Target, the beta subunit of a C-deglycosylation enzyme from Bacillaceae: MFEKYLISEKTFHNVEKKGEIIGYAVGLRIPYYRGITLSCINEINLTINGESVPCDDMTIVVETGSFPYSEISTVINNRWEMTEEAVVFVNAPGGLEDKEHTIEAFVSLRISYQPHPNTGADKKILKLGTTRKVDEEVMNNGRIN

Starting design, an 87-residue minibinder: SPPVEEEIAALVAEYMRLVRRARRAAEEGDAAALERILRMLRRILRRLLRKGASEEIMFALLKLYWEVVDMLDEVEEENEEEEEEQQ

Predicted structure:
């Protein structure tokens, strides 16, 4: 169980593109002891201040690419590696206010040799970090190859 | 113990030594050392996975990996603040 560290304390910030805040990002550390193909993600749920984030507003960002959450089940050539933070970008014009936010996350992974999904859940209260440009979002925070 | 188990134990010992070095590097504000150590930790994790290290070992070492990542982030933030204050 990786409940304590599923939500990254270092990757929580608004995202801007061309001078406008287009949403925010939440970093997740894999709740498993090895990498998985993105198509093996059964479910990612985020709740911000008690309100669920719509699945259609989520984009999953890994080192090798960005994928709308609605398409994640078809992504067979990209992985969430065990030492990589996957970033959930949330499309939310204007982003989040500069204050403390309660973040809840749940992740369910399909592991082919296990009869039950592998799951992780976490809840944290975090302040926003520095707003980042969309390109910096892919290149930053905890990715060391 | 079997040779594979001895290899796993040796990799865990090397990993723990690196984590102790990382704590010292963090106290010294040495981000470059932390980056080198993180690369070494990743290599050991991959080797442990190939050798069939238990789930419990892998989870424990991954938790330490993320602690070292957090050390690097903190050191880099502190170094940036000092540079700004000196201007």

The binder's second and third helices lie against a site made mostly of loops. There the target presents a hydrophobic patch of F2, Y5, Y32, Y33 and M82, alongside polar and charged residues such as K10, R29, R34, T83, E84 and E85.

All structures and binding effects here are computed from models, not measured. Each variant edits the template, meaning the best binder design so far.

## Variant 1: E55→K

Q: Binder E55, in helix 3, rests against target Y33. Is predicted binding tighter, looser or the same with E55→K?

A: About the same, and the template stays. Lysine also rests on target Y33, while binder L49 picks up target M82. The sign of the charge seems unimportant here.

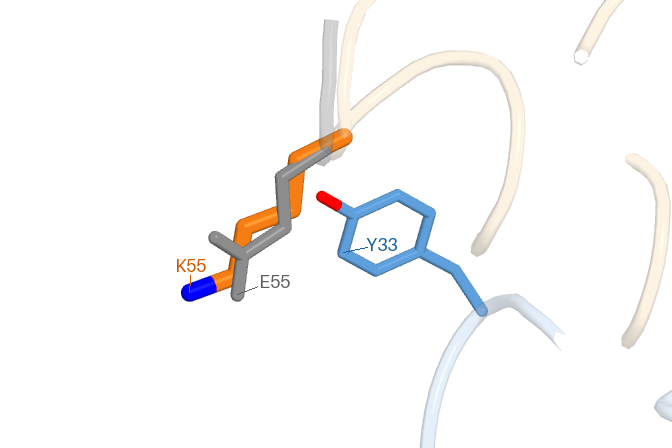
E55→K beside target Y33, with the old side chain gray, the new one orange and target residues blue. Only one of the repeated predictions is pictured each time, with dashes for its possible hydrogen bonds; the text counts only contacts that most of the models share.

## Variant 2: R46→Y

Q: Binder R46, in helix 2, only grazes target M82. If the template acquires R46→Y, which way is binding expected to move?

A: Upward, most likely, and this becomes the template. Tyrosine settles against target M82, whose nonpolar side chain probably prefers an uncharged neighbor.

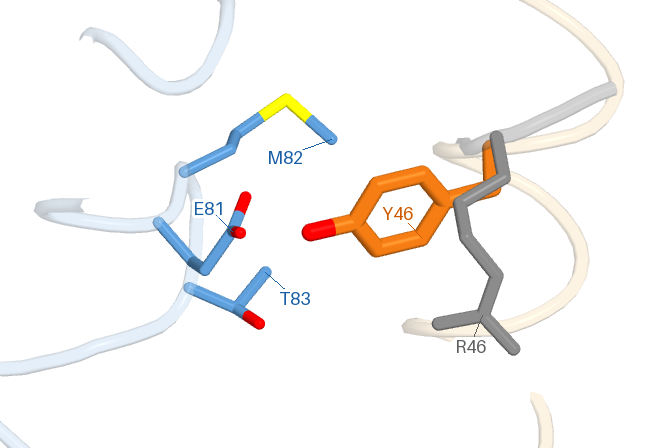
R46→Y with target E81, M82 and T83.

## Variant 3: L49→K and E55→L

Q: Binder L49, in helix 2, contacts target Y33 and R34, and binder E55 shares that tyrosine. Do L49→K and E55→L together weaken or strengthen the modelled association?

A: They weaken it greatly, and both are dropped. Leucine at 55 still meets target Y33, but lysine at 49 hardly reaches either former partner. Lost packing and a positive charge near target R34 are plausible causes, though the edits are not separated.

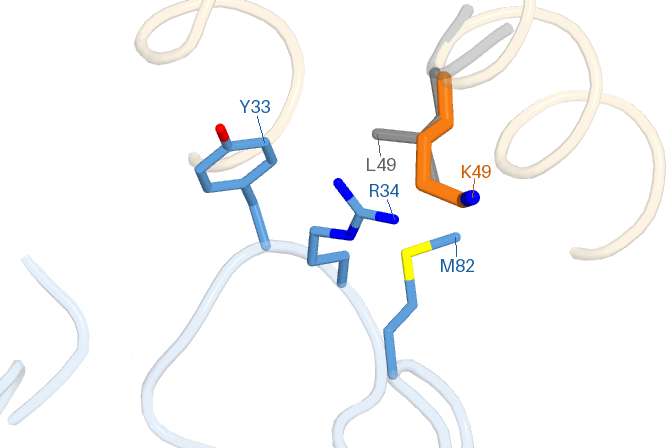
L49→K with target Y33, R34 and M82.

## Variant 4: L49→Y

Q: Binder L49 lies against target Y33 and R34. After L49→Y, is the binder predicted to bind more or less avidly?

A: Less avidly, so leucine stays. Tyrosine keeps target R34 but loses target Y33, while binder F59 gains target M1. The rigid ring may fit this spot less well than leucine.

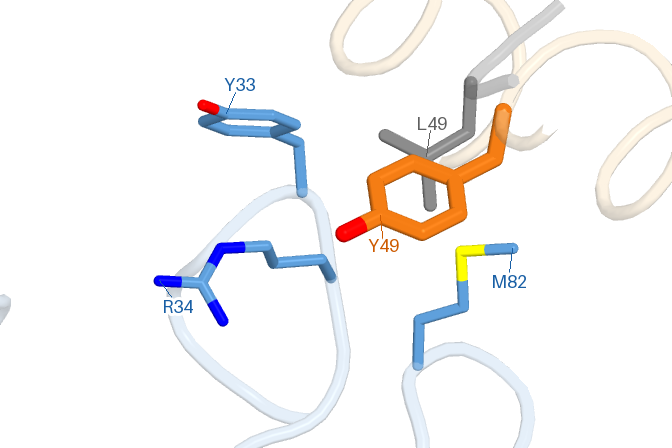
L49→Y with target Y33, R34 and M82.

## Variant 5: Y65→S

Q: Binder Y65, in helix 3, leans on target T83. What is the computed verdict on Y65→S: tighter, looser or the same?

A: Much looser, and the edit is dropped. Serine makes no lasting target contact, and a new hydrogen bond from binder R42 to the backbone of target T83 does not compensate. Serine is probably too short to span the gap.

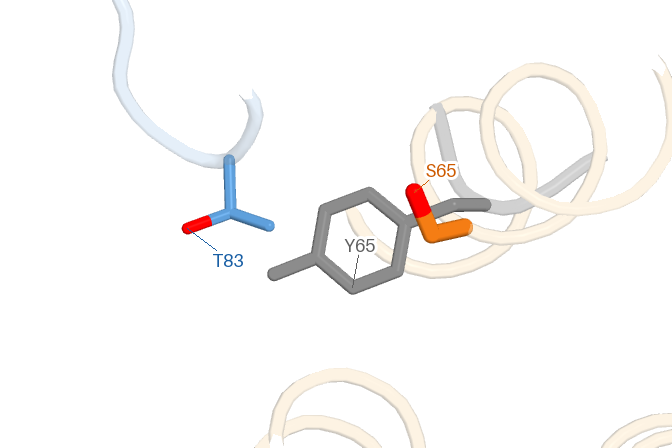
Y65→S with target T83.

## Variant 6: Y46→P

Q: Binder Y46 sits against target M82. With Y46→P, which way would predicted binding move?

A: Probably nowhere, and the template keeps tyrosine. Proline also contacts target M82, although it usually strains a helix. An aromatic ring therefore seems unnecessary: the earlier gain may reflect nonpolar contact or simply the removal of arginine.

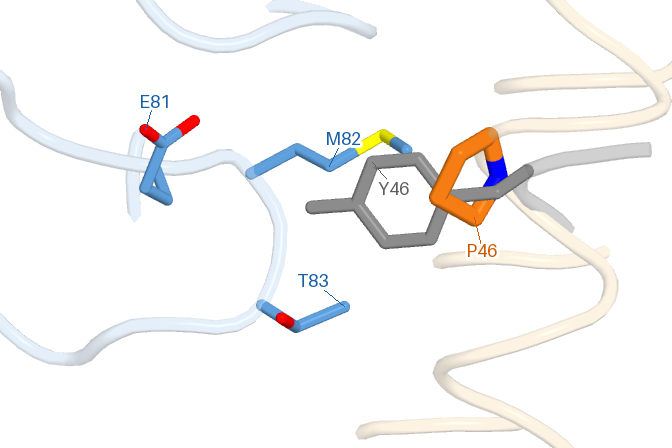
Y46→P with target E81, M82 and T83.

## Variant 7: K63→A

Q: Binder K63, in helix 3, touches target Y5. Does K63→A weaken or strengthen the predicted association?

A: It strengthens it, and the edit joins the template. Alanine keeps target Y5 and adds target F2. A methyl group likely nestles against these rings more easily than a long, charged chain.

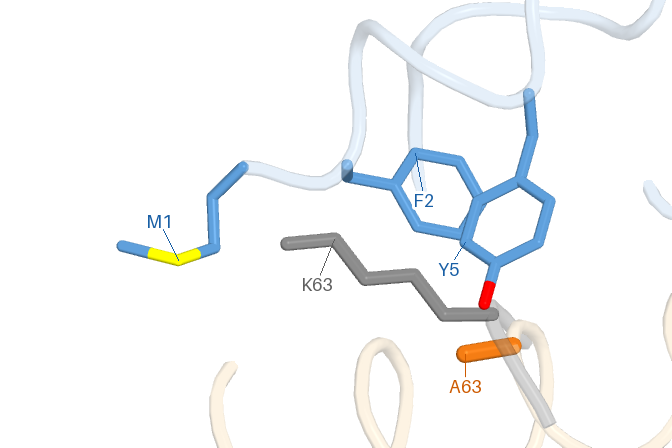
K63→A with target M1, F2 and Y5.

## Variant 8: L62→K

Q: Binder L62, in helix 3, nestles against target F2 and M82. After L62→K, is modelled binding more or less avid?

A: Less avid, so leucine stays. Lysine retains both contacts, adds target Y33 and hydrogen-bonds to the backbone of target Y32 and M82. Burying a charge among hydrophobic residues probably costs more than those bonds return.

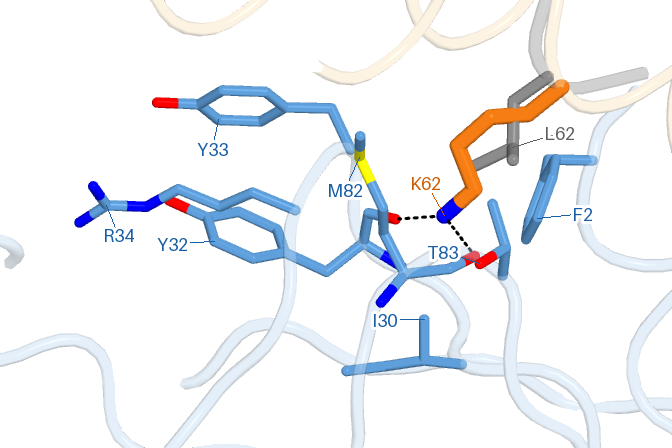
L62→K with target residues including F2, Y32, Y33 and M82.

## Variant 9: F59→L and W66→N

Q: In helix 3, binder F59 contacts target F2, Y32 and Y33, while binder W66 spans target F2, Y5, R29, T83, E84 and E85. Is predicted binding tighter, looser or the same with F59→L and W66→N?

A: Far looser, and neither is kept. The binder cannot be placed reliably, so its new contacts are unknown. Losing both aromatic side chains likely removes much of the packing, but the share of each edit is unclear.

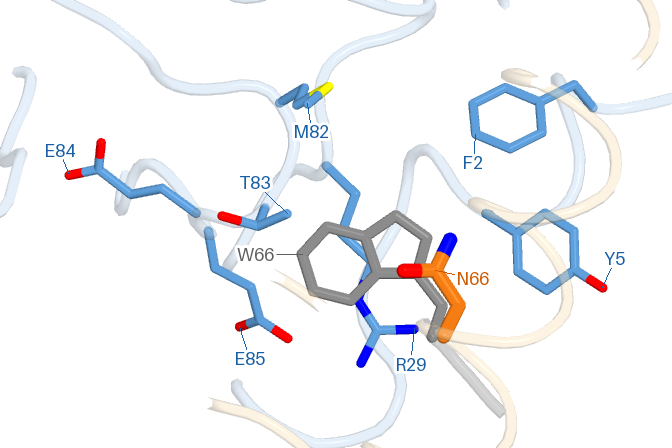
W66→N, laid onto the template's pose, with target residues including F2, Y5, R29 and T83.

## Variant 10: L45→F and E55→Q

Q: Binder L45, in helix 2, brushes target M82 and T83, and binder E55 touches target Y33. If the template acquires L45→F and E55→Q, where is binding expected to go?

A: Sharply downward, so the template stands. Glutamine keeps target Y33 and phenylalanine presses on target M82, which binder M58 no longer contacts. Binder Y46 and Y65 gain hydrogen bonds to target T83, the latter to its backbone. Crowding around the methionine may outweigh these, though this pair alone cannot assign the loss.

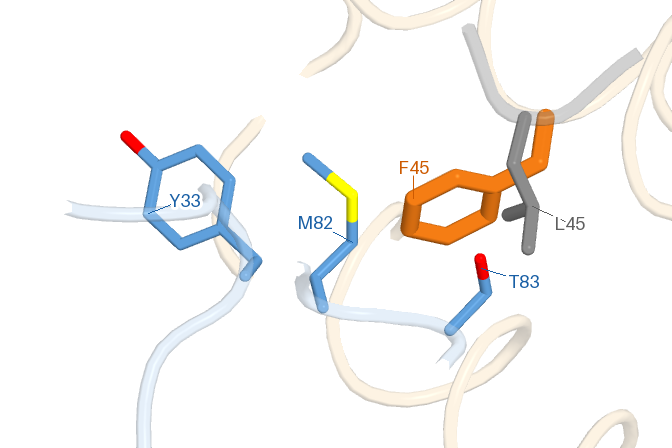
L45→F, from the paired edits, with target Y33, M82 and T83.

## Variant 11: L45→F

Q: Binder L45 only skims target M82 and T83. Does L45→F alone weaken or strengthen the computed association?

A: It weakens it greatly and is dropped. Phenylalanine again meets target M82 while binder M58 loses it. This edit is thus enough to do the damage, probably by wedging a ring into existing packing.

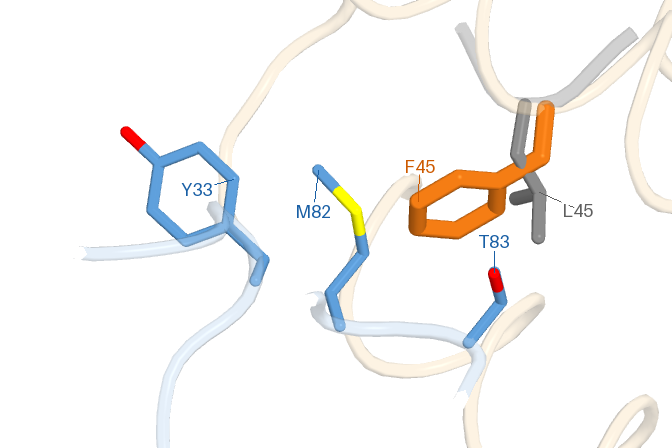
L45→F alone, with target Y33, M82 and T83.

## Variant 12: L45→A and D73→K

Q: Binder L45 grazes target M82 and T83, and binder D73, in helix 3, touches target K10. After L45→A and D73→K, is predicted binding more or less avid?

A: More avid, and both enter the template. Alanine just brushes target M82. Lysine keeps target K10, hydrogen-bonds to target T11 and forms a salt bridge with target E85. Binder L62 gains target Y33 and binder Y65 bonds to the backbone of target T83, though binder D70 now lies near the like-charged target E85. Extra room at 45, the charge change at 73, or both could be responsible.

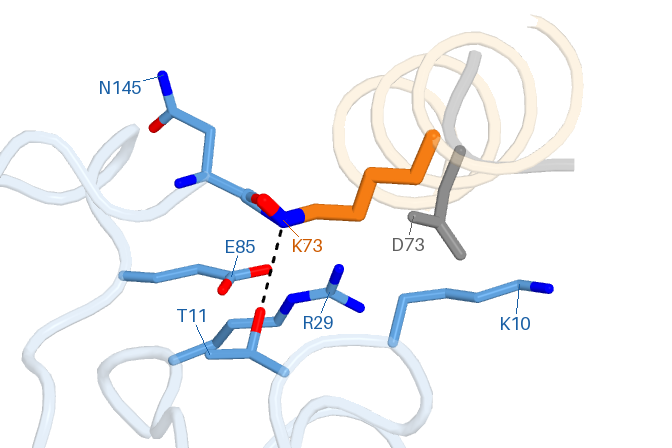
D73→K with target residues including K10, T11 and E85.

## Variant 13: L62→Q

Q: Binder L62 now contacts target F2, Y33 and M82. Is modelled binding tighter, looser or the same with L62→Q?

A: Much looser, so leucine stays. Glutamine trades that packing for hydrogen bonds to the backbone of target Y32 and M82, and binder A63 loses target F2. Since lysine also does worse, this spot appears to need a nonpolar side chain.

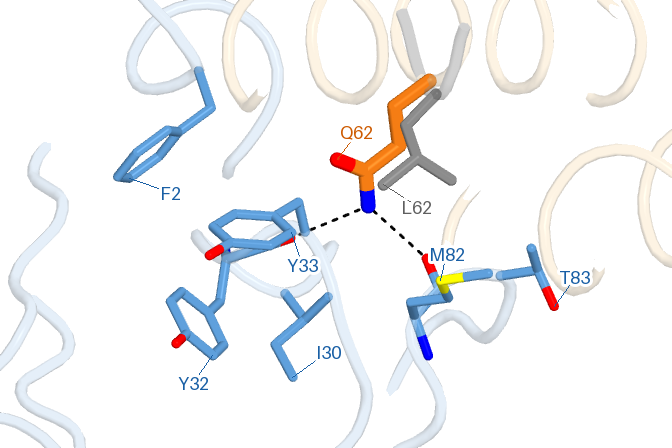
L62→Q with target residues including F2, Y32, Y33 and M82.

## Variant 14: L49→G and K73→I

Q: Binder L49 covers target Y33, R34 and M82, and binder K73 engages target K10, T11 and E85. Which way would L49→G with K73→I move predicted binding?

A: Steeply downward, and neither is kept. Glycine has no stable target contact, and isoleucine retains only target K10. Lost packing at 49 would fit the earlier variants there, and glycine can loosen a helix, but the edit at 73 may contribute.

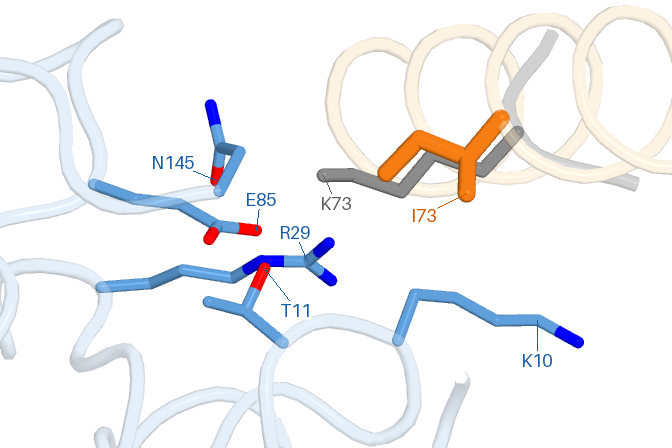
K73→I with target residues including K10, T11 and E85.

## Variant 15: M16→F

Q: Binder M16, in helix 1, has no lasting contact with the target. Does M16→F weaken or strengthen the modelled association?

A: It does neither, and the template stays. Phenylalanine also makes no regular contact, presumably because the position lies away from the interface.

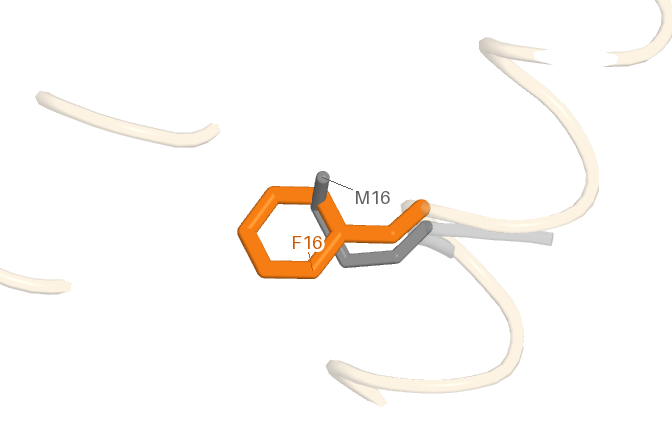
M16→F, with no target residue near enough to draw.

## Variant 16: A45→W and W66→L

Q: Binder A45 brushes target M82, while binder W66 lies across target F2, Y5, R29 and T83 through E85. After A45→W and W66→L, is computed binding more or less avid?

A: Far less avid, and both are dropped. No dependable bound arrangement emerges, so contacts cannot explain the result. Crowding at 45, as suspected with phenylalanine, and loss of the broad ring at 66 are both plausible.

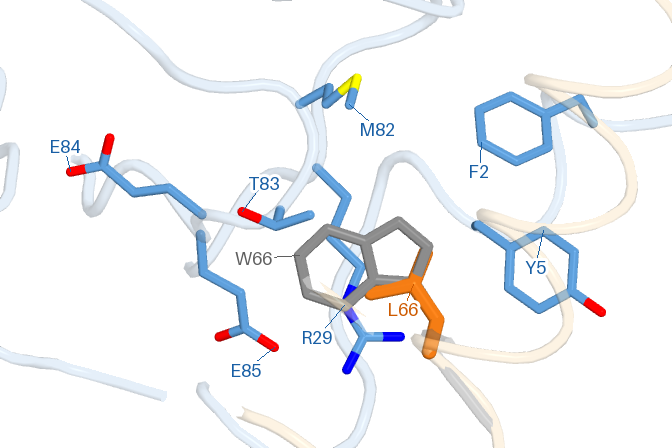
W66→L, laid onto the template's pose, with target residues including F2, Y5, R29 and T83.

## Variant 17: E77→T

Q: Binder E77, in helix 3, forms a salt bridge with target K10. Is predicted binding tighter, looser or the same with E77→T?

A: About the same, so glutamate stays. Threonine loses touch with the target. The bridge may be dispensable because binder E74 also pairs with that lysine.

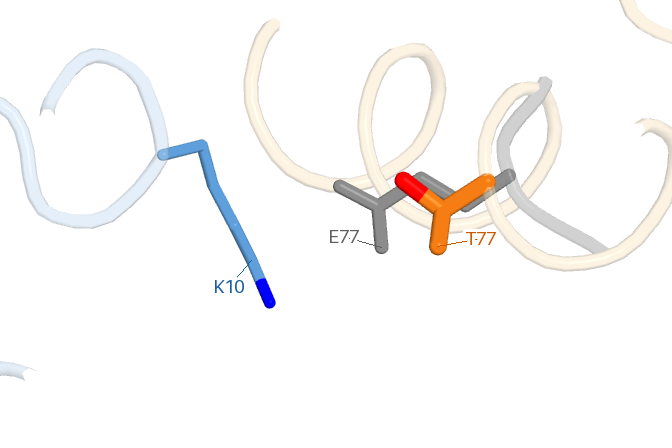
E77→T with target K10.

## Variant 18: K73→A

Q: Binder K73 touches target K10, hydrogen-bonds to target T11 and pairs with target E85. With K73→A, which way is binding expected to move?

A: Probably nowhere, and the template stands. Alanine keeps only target K10, which gains a contact with binder V69 but loses its salt bridges to binder E74 and E77. Binder D70 is no longer close to target E85. The bonds made by binder K73 seem to add little overall, so the gain in variant 12 may owe more to alanine at 45 or to removing aspartate at 73.

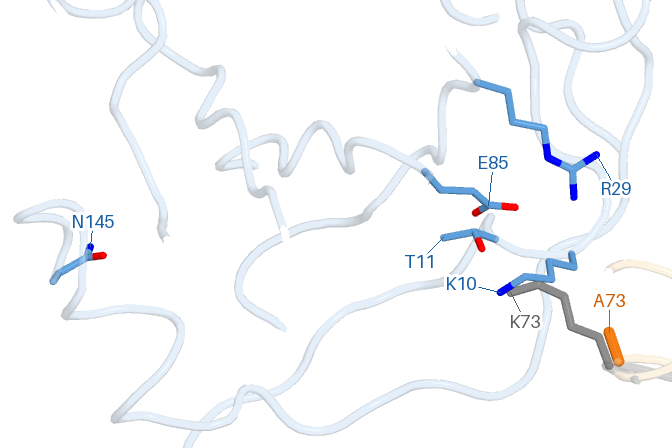
K73→A with target residues including K10, T11 and E85.

## Variant 19: Y65→W

Q: Binder Y65 rests on target T83 and hydrogen-bonds to its backbone. Does Y65→W weaken or strengthen the predicted association?

A: It does neither, and tyrosine stays. Tryptophan reproduces both interactions, although binder A63, E67 and K73 lose contacts with target F2, Y5 and E85, respectively. Either large ring apparently supplies the reach that serine lacks.

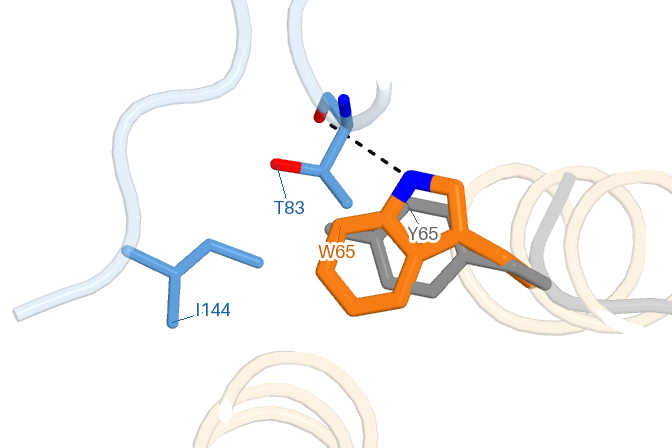
Y65→W with target T83 and I144.

## The final design

The best design is variant 12, which carries L45→A, R46→Y, K63→A and D73→K. It is predicted to bind far better than the start, and its interface is modelled with confidence.

Final sequence: SPPVEEEIAALVAEYMRLVRRARRAAEEGDAAALERILRMLRRIAYRLLRKGASEEIMFALLALYWEVVDMLKEVEEENEEEEEEQQ

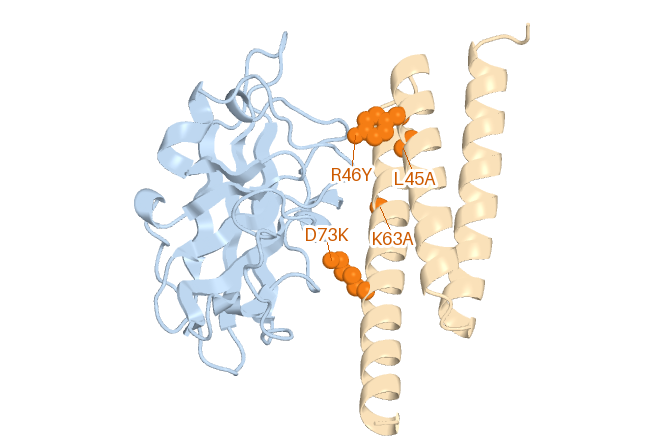
The whole final complex, with the target pale blue, the binder pale orange and side chains that differ from the start as orange spheres.

## What this target wants

The predictions favor close nonpolar packing on target F2, Y33 and M82. Leucine does best among the residues tried at binder positions 49 and 62, and position 65 calls for a large ring that can hydrogen-bond, tyrosine or tryptophan, against target T83. Binder F59 and W66 make broad contacts and look worth keeping, although neither is edited alone.

Around that core, the models favor alanine at binder position 63, a small side chain at 45 that leaves binder M58 on target M82, and an uncharged residue at 46. Binder positions 16, 55, 73 and 77 tolerate the single edits tried, and the outlying salt bridges appear to matter little.

The predictions argue against an aromatic ring at 45 or 49, a short side chain at 65, and a polar or charged residue at 62, even one that adds hydrogen bonds.